Mutations in a nanobody designed against the toxin RelE

A tryptophan on a β-strand is the most distinctive residue of this site on the addiction module toxin RelE from Desulfovibrionaceae. Two isoleucines precede it, and nearby helices present a mixture of aromatic, aliphatic and charged side chains. The binder is a 126-residue nanobody (VHH). All structures and binding effects described here are computed, not measured.

Target sequence: MSANEQKIIWVGSSKKDLRNQPLEVVQAVGYSLHVAQQGGCPENSEAFGQGGSGVMEISVDCKTDTYRTMYVAKLTKGVYVLHSFQKKSKKGKSTPKAEIDKVKARYKEAVDYDMK

Starting nanobody: EVQLLESGGGEVQPGGSLRLSCAASGFAVSSLDTSWYRQAPGKQREWVSTIRKDGDTDYAESVKGRFTISRDNAKNTLYLQMSSLRAEDTAVYYCAAYEYIPDPKDPLVYYWKWYWGQGTLVTVKP

Predicted starting complex, target first:
Amino acid sequence: MSANEQKIIWVGSSKKDLRNQPLEVVQAVGYSLHVAQQGGCPENSEAFGQGGSGVMEISVDCKTDTYRTMYVAKLTKGVYVLHSFQKKSKKGKSTPKAEIDKVKARYKEAVDYDMK
Amino acid sequence: EVQLLESGGGEVQPGGSLRLSCAASGFAVSSLDTSWYRQAPGKQREWVSTIRKDGDTDYAESVKGRFTISRDNAKNTLYLQMSSLRAEDTAVYYCAAYEYIPDPKDPLVYYWKWYWGQGTLVTVKP
Repeated sequence: MSANEQKIIWVGSSKKDLRNQPLEVVQAVGYSLHVAQQGGCPENSEAFGQGGSGVMEISVDCKTDTYRTMYVAKLTKGVYVLHSFQKKSKKGKSTPKAEIDKVKARYKEAVDYDMK
Repeated sequence: EVQLLESGGGEVQPGGSLRLSCAASGFAVSSLDTSWYRQAPGKQREWVSTIRKDGDTDYAESVKGRFTISRDNAKNTLYLQMSSLRAEDTAVYYCAAYEYIPDPKDPLVYYWKWYWGQGTLVTVKP
């Protein structure tokens, strides 16, 4: 394994939630996380300002739906995948409050785990 | 130990066809999900198609109906049959396989281990 390849740490149900999405989404997100593990910034990612310091959002469109995966790579033990979910419509760009709250909670869990 | 070696790239006219091959060694091609990715100049690598261990296939929307992924287990080789090629299909095509390798000390921790070939260039002339 290369010295620059970080581990993936799945917070809560994030692994199961991602793997239940369409294969095209899983493959695209998987490659994006691979880029993040190598210290890069995936092209389909942006800073997510509502989830915690350094939280990034991967966006993948599949048919009429958008799929979002939140991760943080600036912690010390690896790339933490916080939340993955389907946004039912491309109308509006805001993330529903319930999803934001889950990201915030899991960011705190990630920080607590990383400090140990 | 694990190696992937692509071949079959070249120059084609729009509407033309190519068949890409990826010879695998160090693992049976049927033992992992295997994929084609491509990288156009100035862009990050993007997913093209996957064939799963169980034989299920899927494709990026931009290539559905034009590309067909397959494998030959006896030759331990993955293929991509490309037809109706367009200028936007110009890219270096990579064969990939990947697996999740759990950390034995912590069930929450994984290495997402990726295996890549060197790539083969496909150029669709304008």

Numbering is sequential along each chain and follows no antibody scheme. In the starting model, the binder's CDR3 loop pairs with the target strand at Ile8 and Trp10 and covers the helix around Gly30, while framework and CDR2 residues meet target Leu23, Glu24, Gln27 and Tyr31. Each round makes one mutation in the incumbent, the best design so far, and is judged against it.

Round 1. Trp112Pro, in CDR3, is predicted to be deleterious. The tryptophan spans target Ile8 and Trp10 on the strand and Gly30 and Leu33 on the helix, whereas the proline variant cannot be placed reliably. Proline probably leaves this hydrophobic patch unfilled and may also distort the loop. The starting design remains the incumbent.

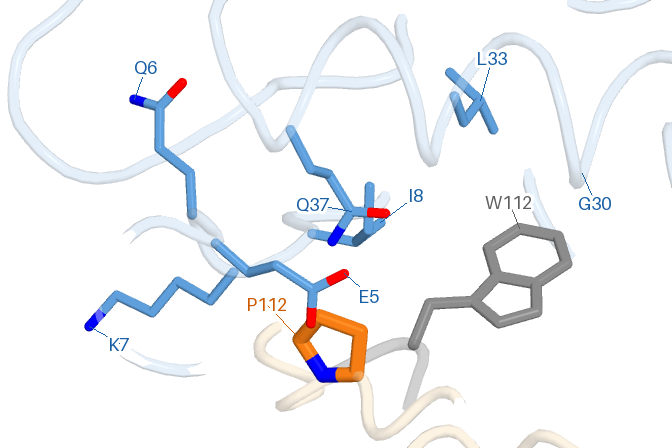
Binder Trp112Pro, with the old side chain in gray, the new one in orange, and target residues including Ile8, Gly30, Leu33 and Gln37 in blue. The close-ups each come from a single predicted structure, whose polar contacts are dashed; the text follows the consensus of the predictions, so the two can differ.

Round 2. Trp114Ala, also in CDR3, weakens predicted binding and is dropped. The indole lies against Gly30, Tyr31 and His34 of the target helix, where glycine's lack of a side chain lets a flat ring approach closely. The variant's pose is uncertain, but a methyl group is presumably too small to cover that surface.

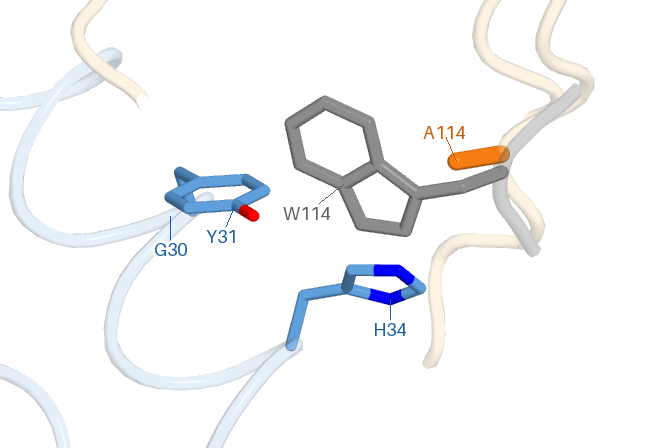
Trp114Ala, overlaid on the incumbent's pose, with target Gly30, Tyr31 and His34.

Round 3. The CDR3 mutation Tyr100Glu is predicted to be neutral. Tyrosine rests against target Arg19, while glutamate forms salt bridges with both Arg19 and Lys15, and binder Tyr110 stops packing against that lysine. The new charge pairs may only just repay the lost packing and the cost of desolvation. Tyr100 stays.

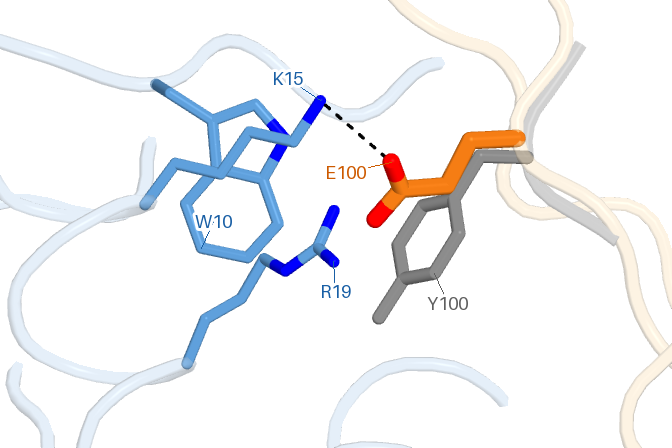
Tyr100Glu beside target Trp10, Lys15 and Arg19.

Round 4. Tyr98Arg, near the start of CDR3, brings a large predicted loss and is discarded. The tyrosine hydrogen-bonds to target Gln27, and no dependable pose emerges with arginine. A flexible, charged side chain may be a poor substitute for an aromatic ring at the base of the loop.

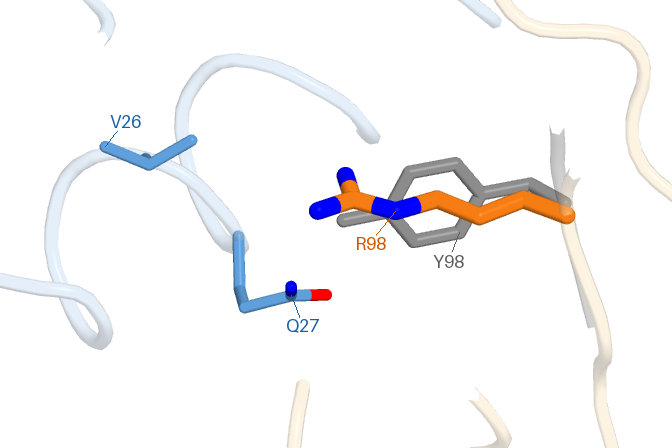
Tyr98Arg, overlaid on the incumbent's pose, with target Val26 and Gln27.

Round 5. Tyr98Ile ranks worse, leaving the starting design in place. Isoleucine cannot make the side-chain hydrogen bond to target Gln27, and the variant's position on the target is unresolved. Hydrophobic character alone appears insufficient to replace the tyrosine.

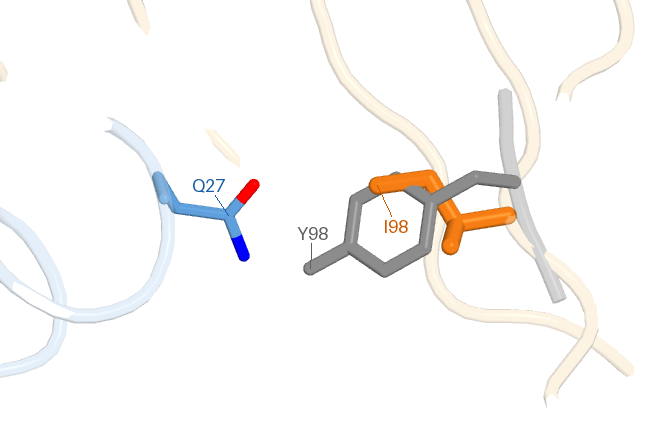
Tyr98Ile next to target Gln27.

Round 6. Ile101Asp, in CDR3, brings a large predicted gain and becomes the incumbent. Neither side chain holds a steady contact with the target. Elsewhere, binder Tyr100 gains a hydrogen bond to target Trp10 and binder Lys113 settles against target Glu5, while binder Tyr37 and Tyr98 lose their hydrogen bonds to target Gln27. Aspartate may favor a different loop conformation, but the contacts do not explain the size of the gain.

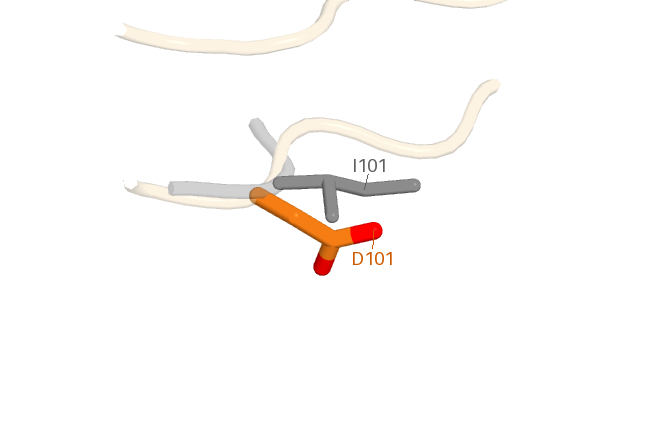
Ile101Asp, with no target residue near enough to be drawn.

Round 7. With Asp106Phe in CDR3, predicted affinity decreases sharply, so the Ile101Asp design stands. The aspartate lies against target Tyr113 and hydrogen-bonds to it. Phenylalanine yields no trustworthy model of the complex, plausibly because it adds bulk while removing the hydrogen-bond acceptor.

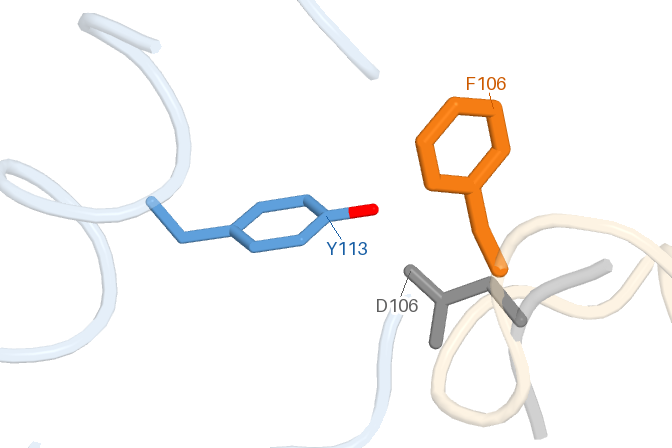
Asp106Phe beside target Tyr113.

Round 8. Lys113Val, in the binder's CDR3, ranks far worse and is not kept. Lysine reaches target Glu5, whereas valine finds no stable partner. Binder Gln44 also loses its hydrogen bond to the backbone of target Glu43, although binder Tyr37 and Trp112 regain contacts with target Gln27 and Trp10, respectively. A long, positive side chain probably suits the nearby acid better than a short, branched one.

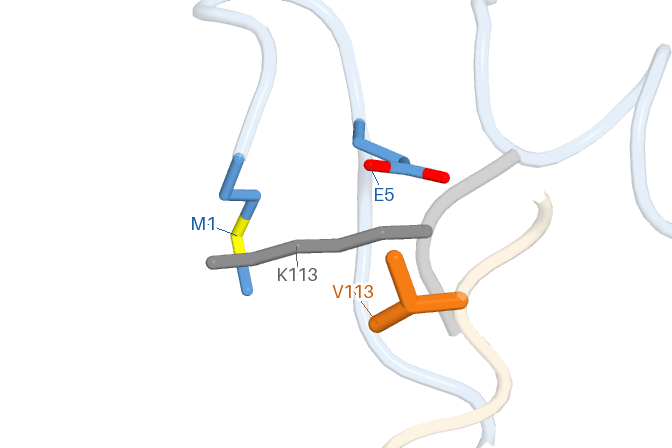
Binder Lys113Val with target Met1 and Glu5.

Round 9. Tyr100Trp is predicted to be strongly deleterious, and the incumbent is unchanged. Tyrosine now hydrogen-bonds to target Trp10 and leans on Lys15; tryptophan touches both, and Arg19, but lacks the hydrogen bond. The binder recovers hydrogen bonds to target Gln27 and a salt bridge to Lys7, yet its Trp112 leaves target Ile8 and its Lys113 leaves target Glu5. The larger ring may push the loop out of a more favorable seating.

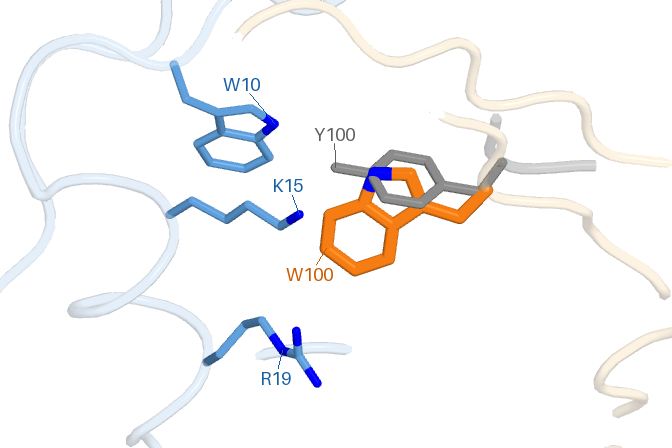
Tyr100Trp with target Trp10, Lys15 and Arg19.

Round 10. Predicted binding is much weaker with Asp106Pro, which is set aside. Proline has no side-chain group to reproduce the hydrogen bond to target Tyr113, and the variant cannot be positioned with confidence. Its backbone constraint may add to the penalty, though the missing polar group is what it shares with phenylalanine.

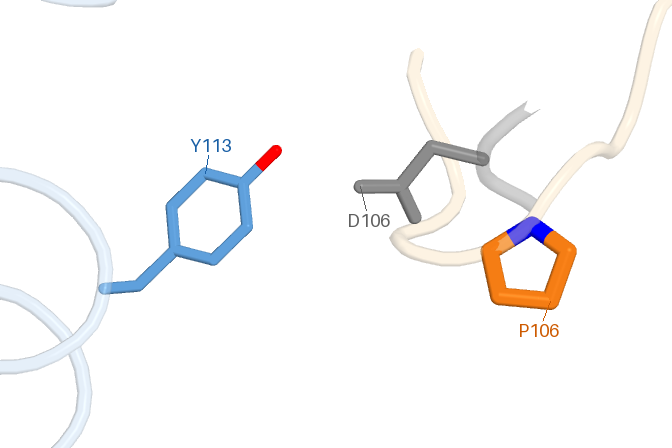
Asp106Pro near target Tyr113.

Round 11. Trp112Gln gives a predicted loss and is not carried forward. Glutamine keeps the contact with target Ile8 and the backbone hydrogen bond to Gln37, and adds packing and another hydrogen bond there. However, it no longer reaches target Gly30 or Leu33, and binder Tyr110 loses its hydrogen bond to target Lys15. Together with round 1, this suggests that the patch needs a large hydrophobic side chain.

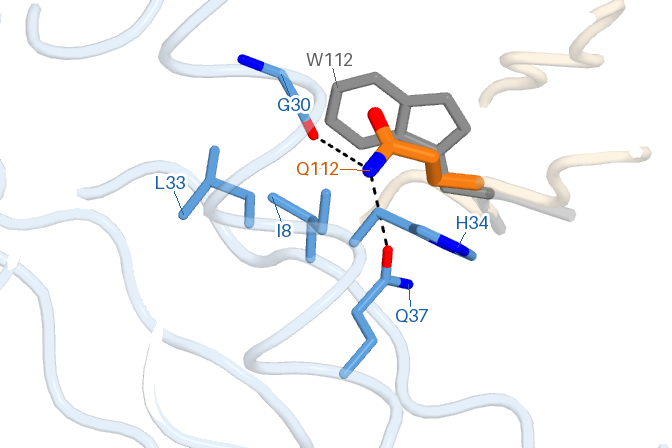
Trp112Gln among target Ile8, Gly30, Leu33, His34 and Gln37.

Round 12. Tyr111Trp, in CDR3, decreases predicted affinity, so tyrosine is retained. Either ring lies against target Lys7. Binder Tyr37 and Tyr98 regain hydrogen bonds to target Gln27, while binder Lys113 parts from target Glu5. The same exchange occurs in round 9, so extra bulk may again be shifting the loop.

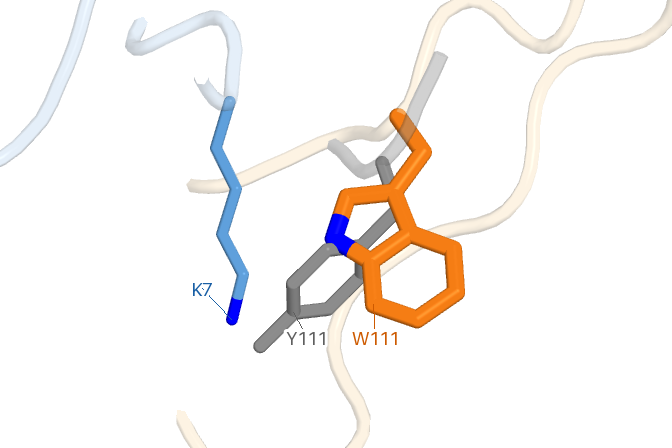
Tyr111Trp beside target Lys7.

Round 13. Tyr110Glu, in CDR3, is predicted to be beneficial and joins Ile101Asp in the incumbent. Glutamate preserves the backbone pairing with target Ile8 and the packing against Trp10, adds a hydrogen bond to Trp10, and replaces a hydrogen bond to Lys15 with a salt bridge. Binder Tyr100 gives up its contacts with those last two residues. A carboxylate anchored by strand pairing seems well placed to serve both the indole and the positive amine.

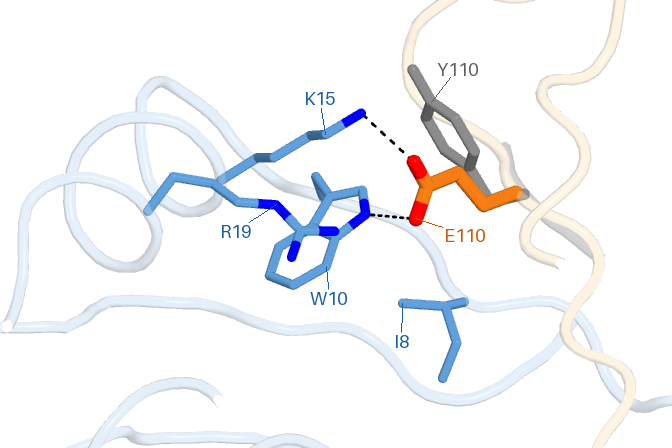
Tyr110Glu with target Ile8, Trp10, Lys15 and Arg19.

Round 14. At the neighboring position, Val109Asp ranks far worse and is dropped. Valine sits against target Lys7 and Ile9, while the aspartate variant has no reliable binding geometry. Valine is nonpolar and favors extended strands, so aspartate probably undermines both the packing and the adjacent backbone pairing, despite the nearby lysine.

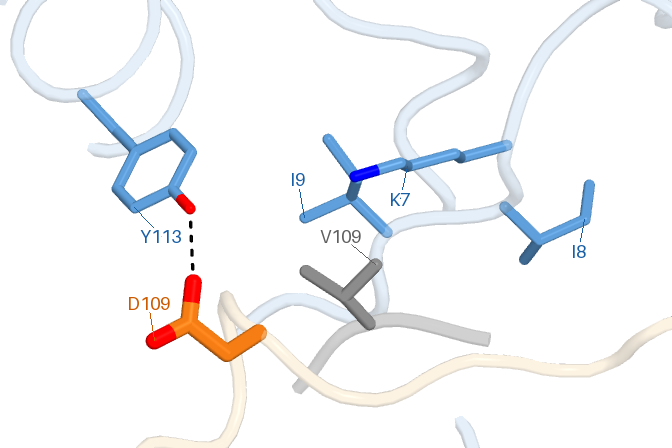
Val109Asp with target Lys7, Ile8, Ile9 and Tyr113.

Round 15. A large predicted loss follows Tyr98Asn, and the incumbent holds. In this background, tyrosine only grazes target Gln27, as does asparagine. Binder Tyr37 regains hydrogen bonds to that glutamine, but binder Trp114 loses contact with target Tyr31, and binder Glu61 loses a backbone hydrogen bond to target Glu24. Since arginine, isoleucine and asparagine all rank below tyrosine, its ring may matter chiefly as structural support for CDR3.

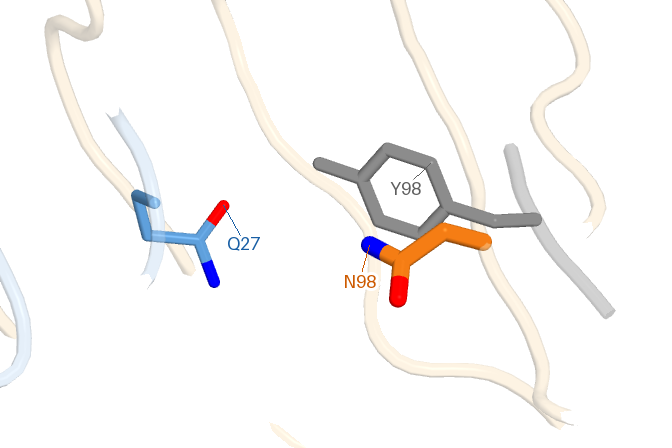
Tyr98Asn near target Gln27.

Round 16. Asp106Tyr makes predicted binding much weaker and is rejected. The hydrogen bond to target Tyr113 gives way to a marginal contact, and binder Leu108 loses its backbone pairing with target Trp10, although binder Tyr37 gains a hydrogen bond to target Gln27. As with phenylalanine and proline, the likely cost is the loss of a compact acceptor that holds this part of the loop in place.

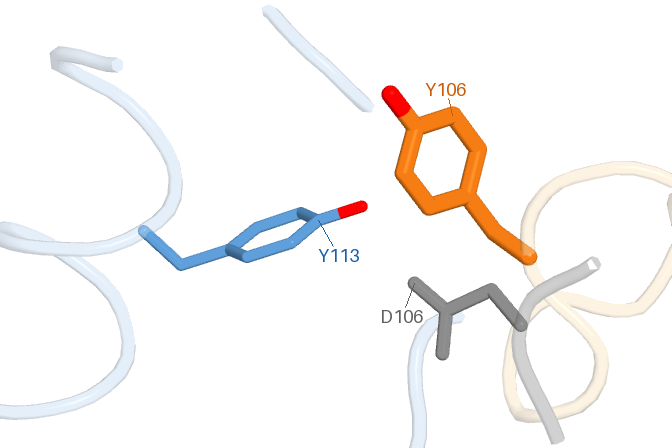
Asp106Tyr next to target Tyr113.

Round 17. Leu108Lys, in CDR3, increases predicted affinity and is adopted. Leucine's only steady contact is its backbone hydrogen bond with target Trp10. Lysine keeps that bond and also lies against target Ile9 and Tyr113. No salt bridge appears, so the gain may come from the reach of its unbranched aliphatic chain.

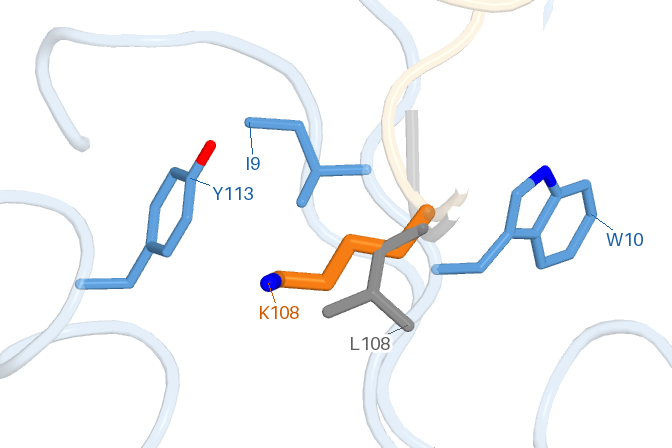
Leu108Lys with target Ile9, Trp10 and Tyr113.

The best design of the series carries Ile101Asp, Leu108Lys and Tyr110Glu. It ranks far better than the starting nanobody, and its interface is predicted with confidence.

Final nanobody: EVQLLESGGGEVQPGGSLRLSCAASGFAVSSLDTSWYRQAPGKQREWVSTIRKDGDTDYAESVKGRFTISRDNAKNTLYLQMSSLRAEDTAVYYCAAYEYDPDPKDPKVEYWKWYWGQGTLVTVKP

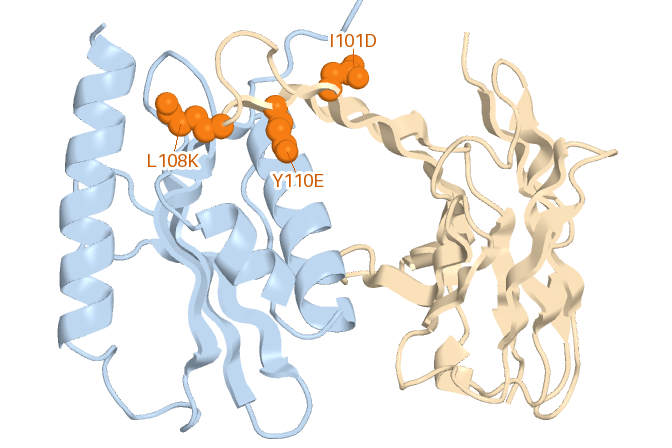
The final complex, with the target in pale blue, the binder in pale orange, and the side chains from Ile101Asp, Leu108Lys and Tyr110Glu as orange spheres.

The predictions favor a binder whose CDR3 pairs, through the backbone of positions 108 and 110, with the target strand at Trp10 and Ile8. Along this stretch, they prefer a compact hydrogen-bond acceptor at 106 for target Tyr113, a long side chain at 108 and a nonpolar one at 109 for target Ile9, and a carboxylate at 110 for target Trp10 and Lys15. Tryptophans at binder positions 112 and 114 cover the target helix from Gly30 to His34, while the framework surrounds target Tyr31. Binder Tyr98, Asp101 and Lys113 are also favored despite having little steady contact in the final model, perhaps because they shape the loop.

The changes to avoid in the binder are smaller residues at 112 or 114, aromatics or proline at 106, aspartate at 109, tryptophan at 100 or 111, and loss of the ring at 98. Added polar contacts do not guarantee a predicted gain: salt bridges from position 100 leave the ranking about the same, and hydrogen bonds to target Gln27 repeatedly return in variants that rank worse.